# Designing a helical minibinder against a Crp/Fnr family regulator

The site on this Crp/Fnr family transcriptional regulator from Betaproteobacteria poses a problem of mixed chemistry. A long helical stretch presents leucine, isoleucine, valine and methionine interspersed with arginine, while the neighboring strands and loops carry hydroxyl groups and charges of both signs. A binder must cover the nonpolar surface without leaving the polar groups short of partners.

Target sequence: MSADAQDRLPQHLLDAIAPHGLTRNFAANAILINEGDTTDSLYILLRGRVKIYASSDDGRELVLSEYGPGEYFGELSIDGERRSASIKAIEACSCRVVQGSELRQLMADHPDFAMHLTRKLIRMVRRLTEQVRSMALQDVYGRMVRVLTELSEPAGEERLLRHKLTQQDIADRVGASREMVNRVMKELTAGGYIGQREGRLVILKKLPAAW

Starting binder, 94 residues: SRRDFEEYLEFLADVFDDVNNIVDRFDDNDDGDDDGLFYRVRAEVRDAIKRILKLFSLFVEYGDDDGDDAAEVLARIEALEERLDRREERRRRS

Backbone model:
């Protein structure tokens, strides 16, 4: 079972939560939560995909997480703090939005939901910590290998990226300029390590440990 | 159980220390234009840890365990929360 499957709410919790909120729709690229917001709502993604991202002062973005259907996000009314990252629809989305006042009651009525959220947050802490390590201790190549490996799945003796991604999409996840990513991608292609199939990147053979 | 909470609390404290140590070393790197992004990722780690600690407090308060064990776990949670807040204040000053 993938890590994304573990972050999806089990059906019985979806059924218990669904009556308590309102369904809202968001167009592609709509911002669901801005950095600095104090709105206290839980979003359950019913359709579409979202990304959680941080921006630097020079306009670069770093994608911290992506969520798909059955996953949830947003603030809890537990600490009342402002959001330190923004959430944007990657494609048209439909969400169930539950107000924070109802969320406390739902956690009291369904302790397994509170435990699910706790486990999800622990996994998020682990992922973000490794992202910091990757950004600070690995060169751009090492960061790119890690990102491509995480976003791919085995396809025979090769690995296929799960989604179609632009070079800018990859650069945002690596935390490097598009020019730098493009340079490394060109060298990996020339070396026969990567290619394209139906618009998706394919890792054709094991990527070298260092370039 | 109390042992489970203690293990998670140690993990969270160690992770936060690791993240801070990495970010502090990166500040010495002259070619880093990524310091804003490091700060934001660290902020997300801190926020996630704070939310986990609040959930732990709720679990302890709702548990049927011995009141002495609960008080000790809550005190450890509060100490880590204070440590997270103290680090945030130092960052703002630097």
């Amino acid at each position: 079972m993938s890590a994304d499957a573990q972050d999806r709410l089990p059906q019985h919790l979806l059924d218990a939560i669904a009556p308590h909120g309102l369904t809202r729709n968001f167009a592609a690229n709509a911002i669901l939560i801005n950095e600095g917001d104090t709105t206290d709502s839980l979003y359950i993604l019913l359709r579409g995909r979202v990304k959680i991202y941080a921006s630097s002062d020079d306009g670069r973005e770093l994608v911290l997480s992506e969520y798909g259907p059955g996953e949830y996000f947003g603030e809890l009314s537990i600490d009342g703090e402002r959001r330190s990252a923004s959430i944007k629809a990657i494609e048209a989305c439909s969400c169930r939005v539950v107000q924070g006042s109802e969320l406390r009651q739902l956690m009291a009525d369904h302790p397994d939901f509170a435990m699910h959220l706790t486990r999800k947050l622990i996994r998020m802490v682990r992922r973000l910590t490794e992202q910091v390590r990757s950004m600070a201790l690995q060169d751009v190549y090492g960061r790119m290998v890690r990102v491509l490996t995480e976003l791919s799945e085995p396809a025979g003796e090769e690995r296929l990226l799960r989604h179609k991604l632009t070079q800018q999409d990859i650069a945002d996840r690596v935390g490097a300029s598009r020019e730098m990513v493009n340079r490394v991608m060109k060298e990996l292609t020339a070396g026969g390590y990567i290619g394209q199939r139906e618009g998706r990147l394919v890792i054709l053979k094991k990527l070298p440990a260092a370039w | 159980s109390r042992r489970d909470f203690e293990e998670y609390l140690e993990f969270l404290a160690d992770v936060f220390d690791d993240v801070n140590n990495i970010v502090d070393r990166f500040d010495d790197n002259d070619d880093g234009d990524d310091d804003g992004l490091f700060y934001r990722v660290r902020a997300e780690v801190r926020d996630a840890i704070k939310r986990i600690l609040k959930l732990f407090s709720l679990f302890v308060e709702y548990g049927d365990d011995d009141g002495d064990d609960a008080a000790e776990v809550l005190a450890r949670i509060e100490a880590l929360e204070e440590r997270l807040d103290r680090r945030e204040e130092r960052r703002r000053r630097s």

The starting binder meets the site with two helices and the loop between them. Every structure and binding effect described here is computed, and none is measured in the laboratory. Each design applies swaps to the binder and is compared with the baseline, the best sequence up to that point.

## 1. F11W+L12N+A43I

F11W+L12N+A43I ranks about level with the starting binder, which remains the baseline. In the binder's first helix, Trp11 keeps phenylalanine's contact with target Arg126 and extends to Ile122, which the previously unengaged position 12 also reaches. Ile43, like alanine, only grazes target Ser84. Gains elsewhere come with losses, including the salt bridge from binder Lys50 to target Glu81, so the changes may cancel.

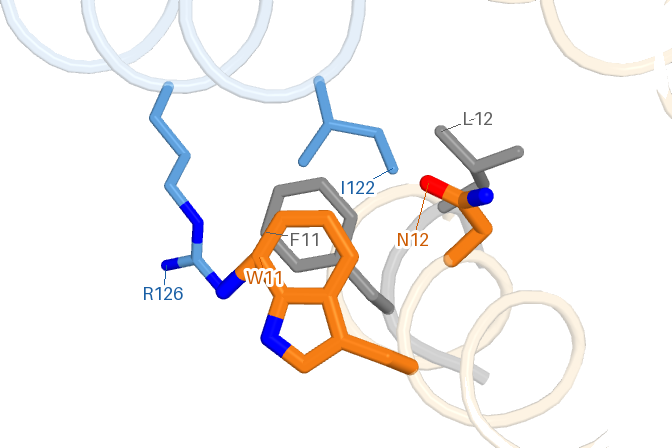
F11W and L12N beside target Ile122 and Arg126, with the old binder laid onto the new pose, old side chains gray, new ones orange and target residues blue. The close-ups each come from a single predicted structure, whose polar contacts are dashed; the text goes by what most predictions agree on, which may be fewer bonds.

## 2. R25W+L37M+R40T

R25W+L37M+R40T underperforms in silico and is dropped. The model cannot place it reliably, so only the old contacts offer clues. Binder Arg25 has no stable partner, but Leu37 rests against target Ser55, Ser56 and Leu62, and Arg40 pairs with target Glu35 while hydrogen-bonding to the Ser55 backbone. Threonine lacks arginine's reach and charge, a plausible but unisolated cause.

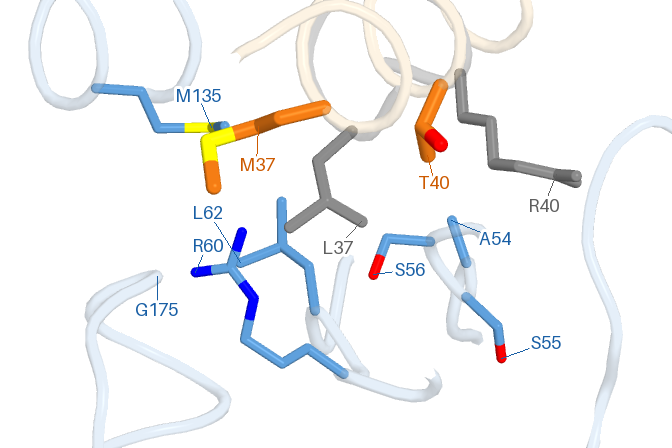
L37M and R40T, laid onto the earlier pose, near target Ser55, Ser56 and Leu62.

## 3. Y62Q

Y62Q is predicted to bind more tightly and becomes the baseline. Neither tyrosine nor glutamine at this position in the second helix holds a steady contact with the target, so the interface contacts do not explain the gain.

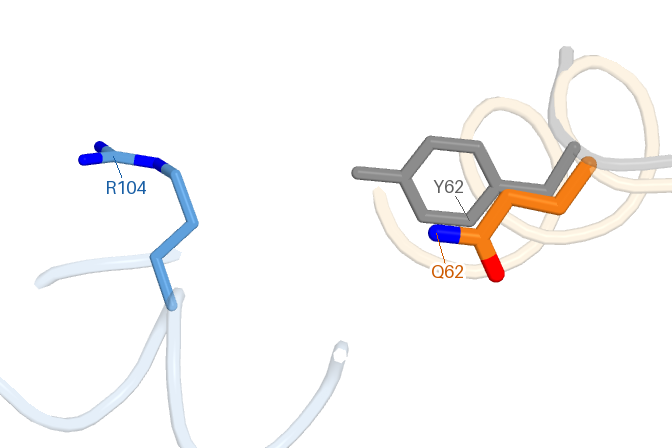
Y62Q with target Arg104.

## 4. F38W

F38W is far less likely to bind, by the model, and is discarded. Binder Phe38, early in the second helix, lies against target Val132, Met135 and Ala136. The tryptophan variant has no trustworthy placement, which suggests that this nonpolar patch accommodates a single ring better than the larger indole.

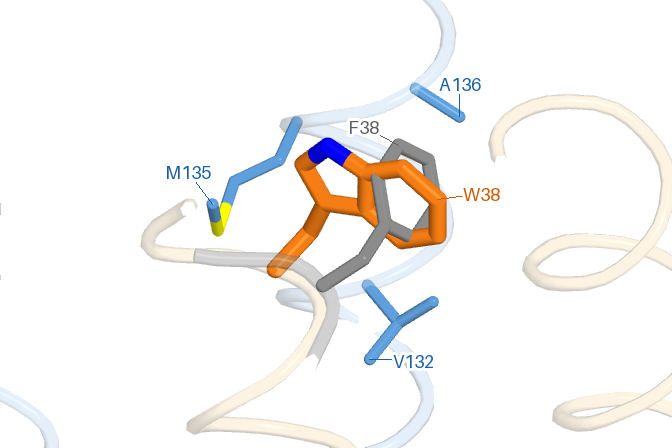
F38W with target Val132, Met135 and Ala136.

## 5. L37I

L37I ranks far worse, leaving the baseline unchanged. Isoleucine retains leucine's contacts with target Ser56 and Leu62 and adds Arg60 and Met135, while binder Arg51 loses target Leu121. Touching more residues need not mean fitting better. Branching next to the backbone may suit this helical position poorly, though the contacts alone do not account for so large a penalty.

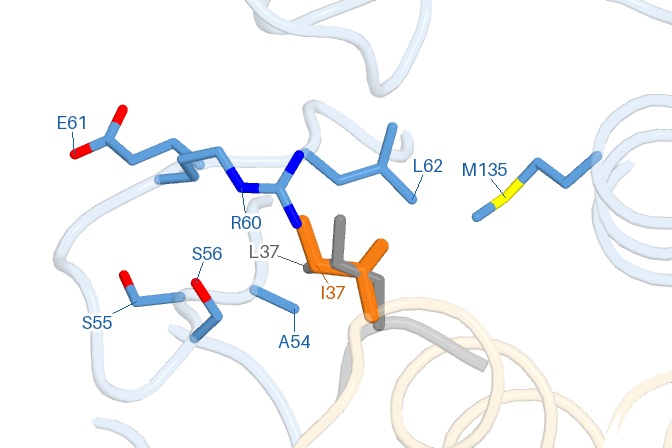
L37I among target Ser56, Arg60, Leu62 and Met135.

## 6. A43R

A43R is computed to be strongly unfavorable and is not kept. Arginine, like alanine, merely brushes target Ser84. Elsewhere, binder Phe11 gains target Ile122 and binder Arg51 loses target Leu121. Since isoleucine is tolerated here alongside other swaps in design 1, arginine's length or charge is a likelier cause than added bulk as such, but no contact establishes this.

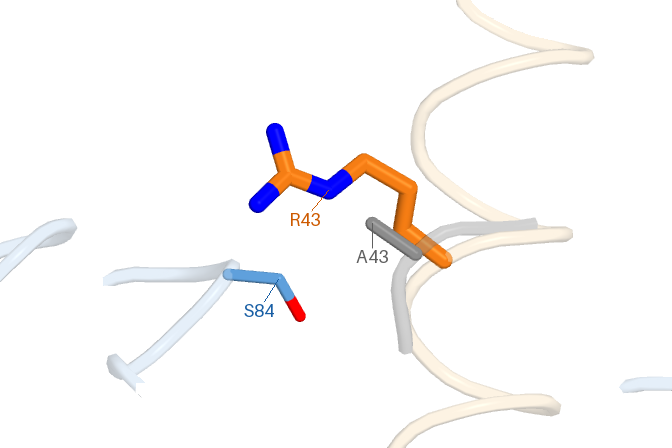
A43R beside target Ser84.

## 7. I22D

I22D is predicted to bind more weakly, so isoleucine stays. In the first helix, Ile22 contacts target Val132 and Arg133. Aspartate gives up the valine and forms a salt bridge with Arg133, while binder Asp18 loses its bridge to that same arginine. The swap appears to sacrifice nonpolar packing merely to relocate an ion pair.

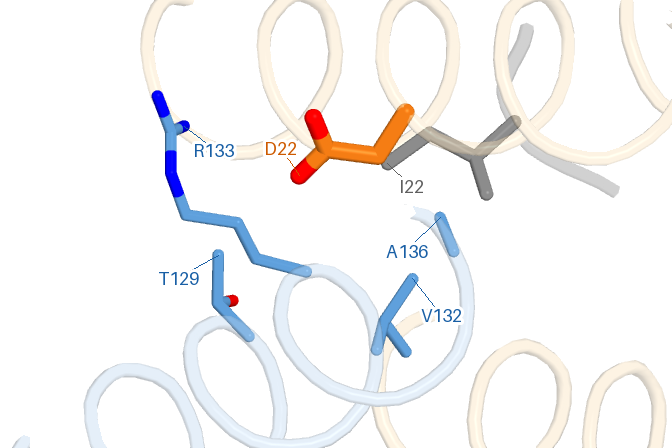
I22D with target Val132 and Arg133.

## 8. F59I

F59I underperforms the baseline in silico and is set aside. Binder Phe59, in the second helix, spans target Ala114, Met115 and Thr118. Isoleucine falls short of Thr118, and binder Lys54 also loses target Ile78. The broad aromatic ring probably covers this surface better than a compact branched chain.

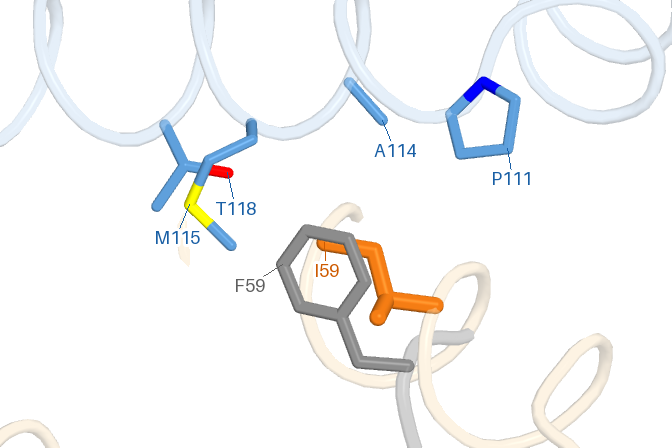
F59I against target Ala114, Met115 and Thr118.

## 9. S1M+D18E+L58F

S1M+D18E+L58F ranks far better, and all three swaps join Y62Q in the new baseline. Binder position 1 stays unengaged, and Glu18 preserves the salt bridge to target Arg133 with a longer side chain. Where Leu58 has no stable partner, Phe58 reaches target Met107 and Ala108. Binder Phe26 also gains target Val140, and binder Arg51 gains target Leu76. Wider nonpolar coverage is an attractive explanation, but no single swap can be credited.

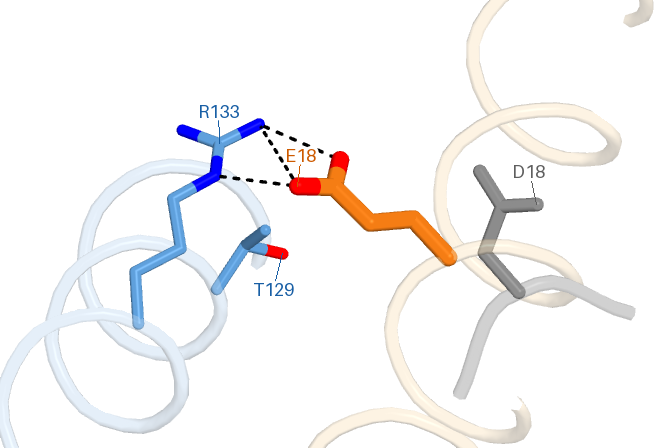
D18E with target Thr129 and Arg133.

## 10. I22R+R25K+L55F

I22R+R25K+L55F is predicted to bind much more weakly and is rejected, with its position on the target unresolved. In the baseline, binder Ile22 covers target Val132, binder Arg25 skims target Ala176 and Ser177, and binder Leu55 nestles against target Met107, Leu117 and Thr118. Arginine at 22 would bring positive charge near target Arg133, and phenylalanine might crowd the leucine's site. Either could contribute.

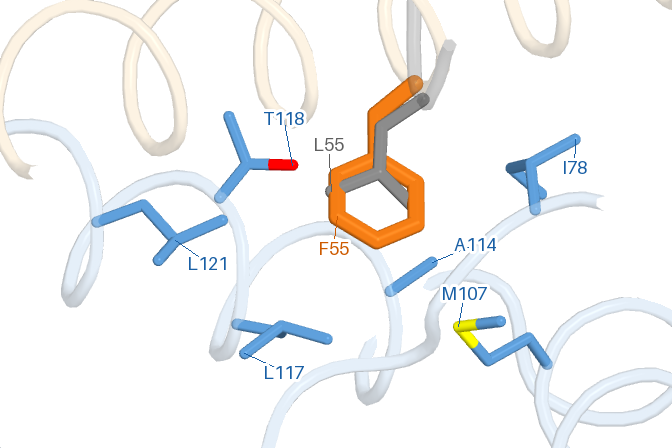
L55F among target Met107, Leu117 and Thr118.

## 11. L12V+A48V+I52V

L12V+A48V+I52V is computed to be unfavorable, and the baseline holds. Binder position 12 remains marginal, shifting from target Val125 to Ile122. Val48 presses against target Leu121, Met124 and Val125, where alanine makes only glancing contact, and Val52 keeps isoleucine's partners, target Leu121 and Ile122. However, binder Phe26 loses target Ala136, Asp139 and Val140. Repacking the center may tilt the binder away from that end of the site.

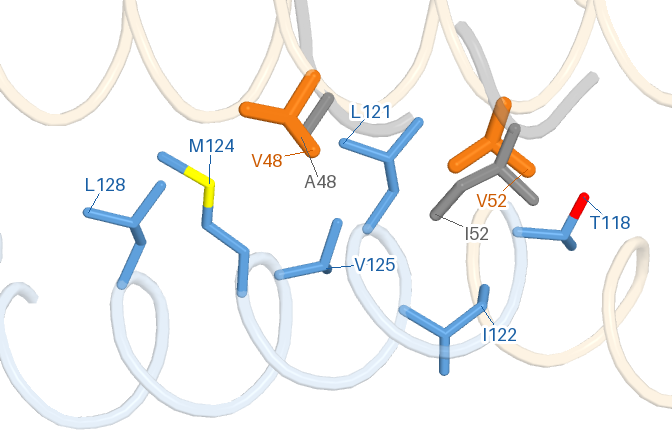
A48V and I52V facing target Leu121, Ile122, Met124 and Val125.

## 12. Y8L+E44Y+L55K

Y8L+E44Y+L55K underperforms by a wide margin in silico and is abandoned. No dependable complex emerges. The swaps shrink binder Tyr8, which touches target Ile122, and put a charge into the largely nonpolar site of binder Leu55. They also remove binder Glu44, which lies against target Leu64 and hydrogen-bonds to Ser84 and the Ala85 backbone. Their separate costs are unknown.

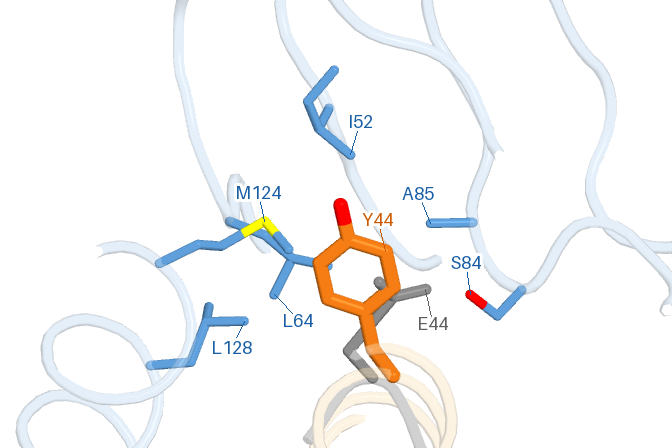
E44Y near target Leu64, Ser84 and Ala85.

## 13. V15L+R25E+D47E

V15L+R25E+D47E is computed to be roughly neutral and is not adopted. Binder Leu15 keeps target Thr129 but loses Val125, and position 25 remains peripheral despite its reversed charge. Binder Glu47 escapes aspartate's closeness to the like-charged target Glu81, touches Arg83, and hydrogen-bonds to the Ser84 backbone as well as its side chain. Better polar contacts may offset lost packing, or each effect may simply be small.

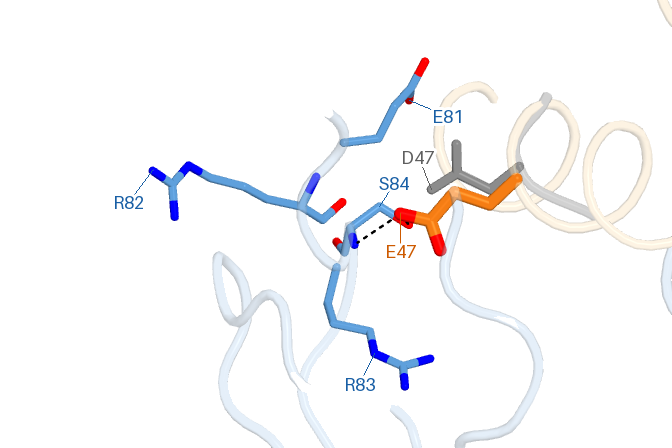
D47E beside target Glu81, Arg83 and Ser84.

## 14. F38M+E44D+F58I

F38M+E44D+F58I ranks far worse and is not carried forward. Its binding geometry is too uncertain to interpret. It removes the binder's aromatic rings from target Met135 and Ala136 and from Met107 and Ala108. Aspartate at 44 keeps the charge but may be too short to reach target Ser84 and Ala85. The penalty cannot be divided among these changes.

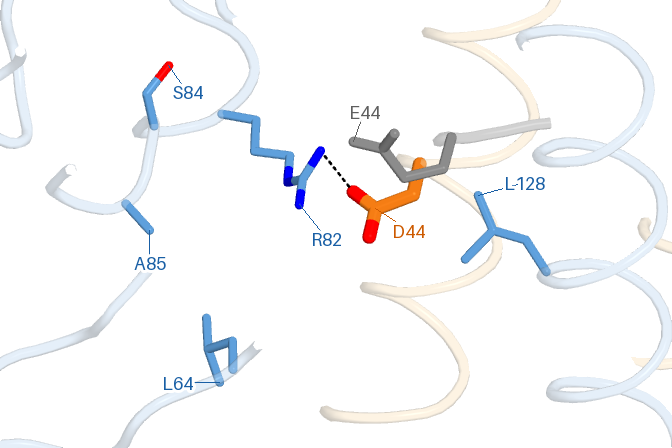
E44D with target Leu64, Ser84 and Ala85.

## 15. V15N

V15N leaves predicted binding essentially unchanged, so valine is retained. Asparagine keeps the contacts with target Val125 and Thr129 and adds a hydrogen bond to the threonine. Binder Val19 gains target Val132 and binder Phe58 gains target Arg104, but binder Phe26 loses target Asp139 and Val140. The new hydrogen bond may only repay the cost of removing water from the amide.

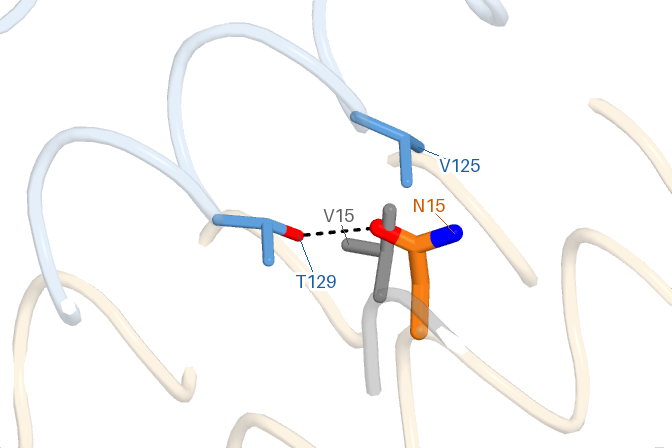
V15N with target Val125 and Thr129.

## What the predictions favor

The best sequence is design 9, carrying S1M+D18E+L58F+Y62Q. It far outperforms the starting binder in silico, and its interface is modelled with confidence.

Final binder: MRRDFEEYLEFLADVFDEVNNIVDRFDDNDDGDDDGLFYRVRAEVRDAIKRILKLFSFFVEQGDDDGDDAAEVLARIEALEERLDRREERRRRS

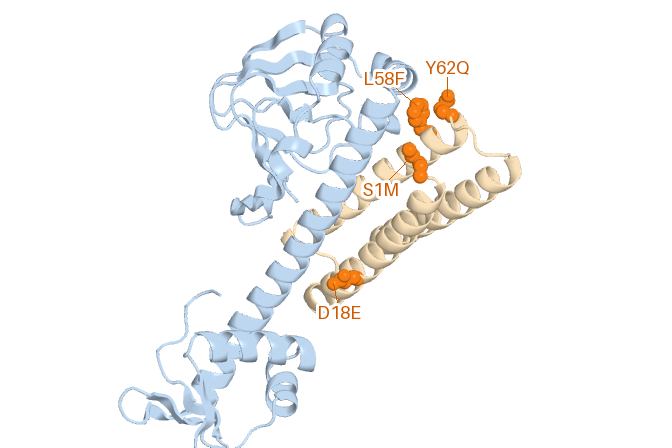
The final complex, with the target pale blue, the binder pale orange and side chains that differ from the start as orange spheres.

The predictions favor continuous nonpolar coverage of the target's helical surface, with closely matched shapes. Single swaps support binder Ile22 against target Val132, Leu37 against Leu62, Phe38 against Met135 and Ala136, and Phe59 against Ala114 and Met115. Binder Leu55 and Phe58 near target Met107, and Phe26 near target Val140, extend that coverage, although their contributions are not isolated.

At the polar border, the favored design offers an acid at binder position 18 to target Arg133, Arg40 to target Glu35, and Glu44 to target Ser84 and Ala85. The case for these rests on modelled contacts and combined swaps. Binder position 15 accepts valine or asparagine, and glutamine is preferred to tyrosine at 62 for reasons that remain unclear.

The predictions argue against charge at binder position 22, isoleucine at 37 or 59, tryptophan at 38 and arginine at 43. An added contact or salt bridge is not enough when it comes at the expense of existing packing.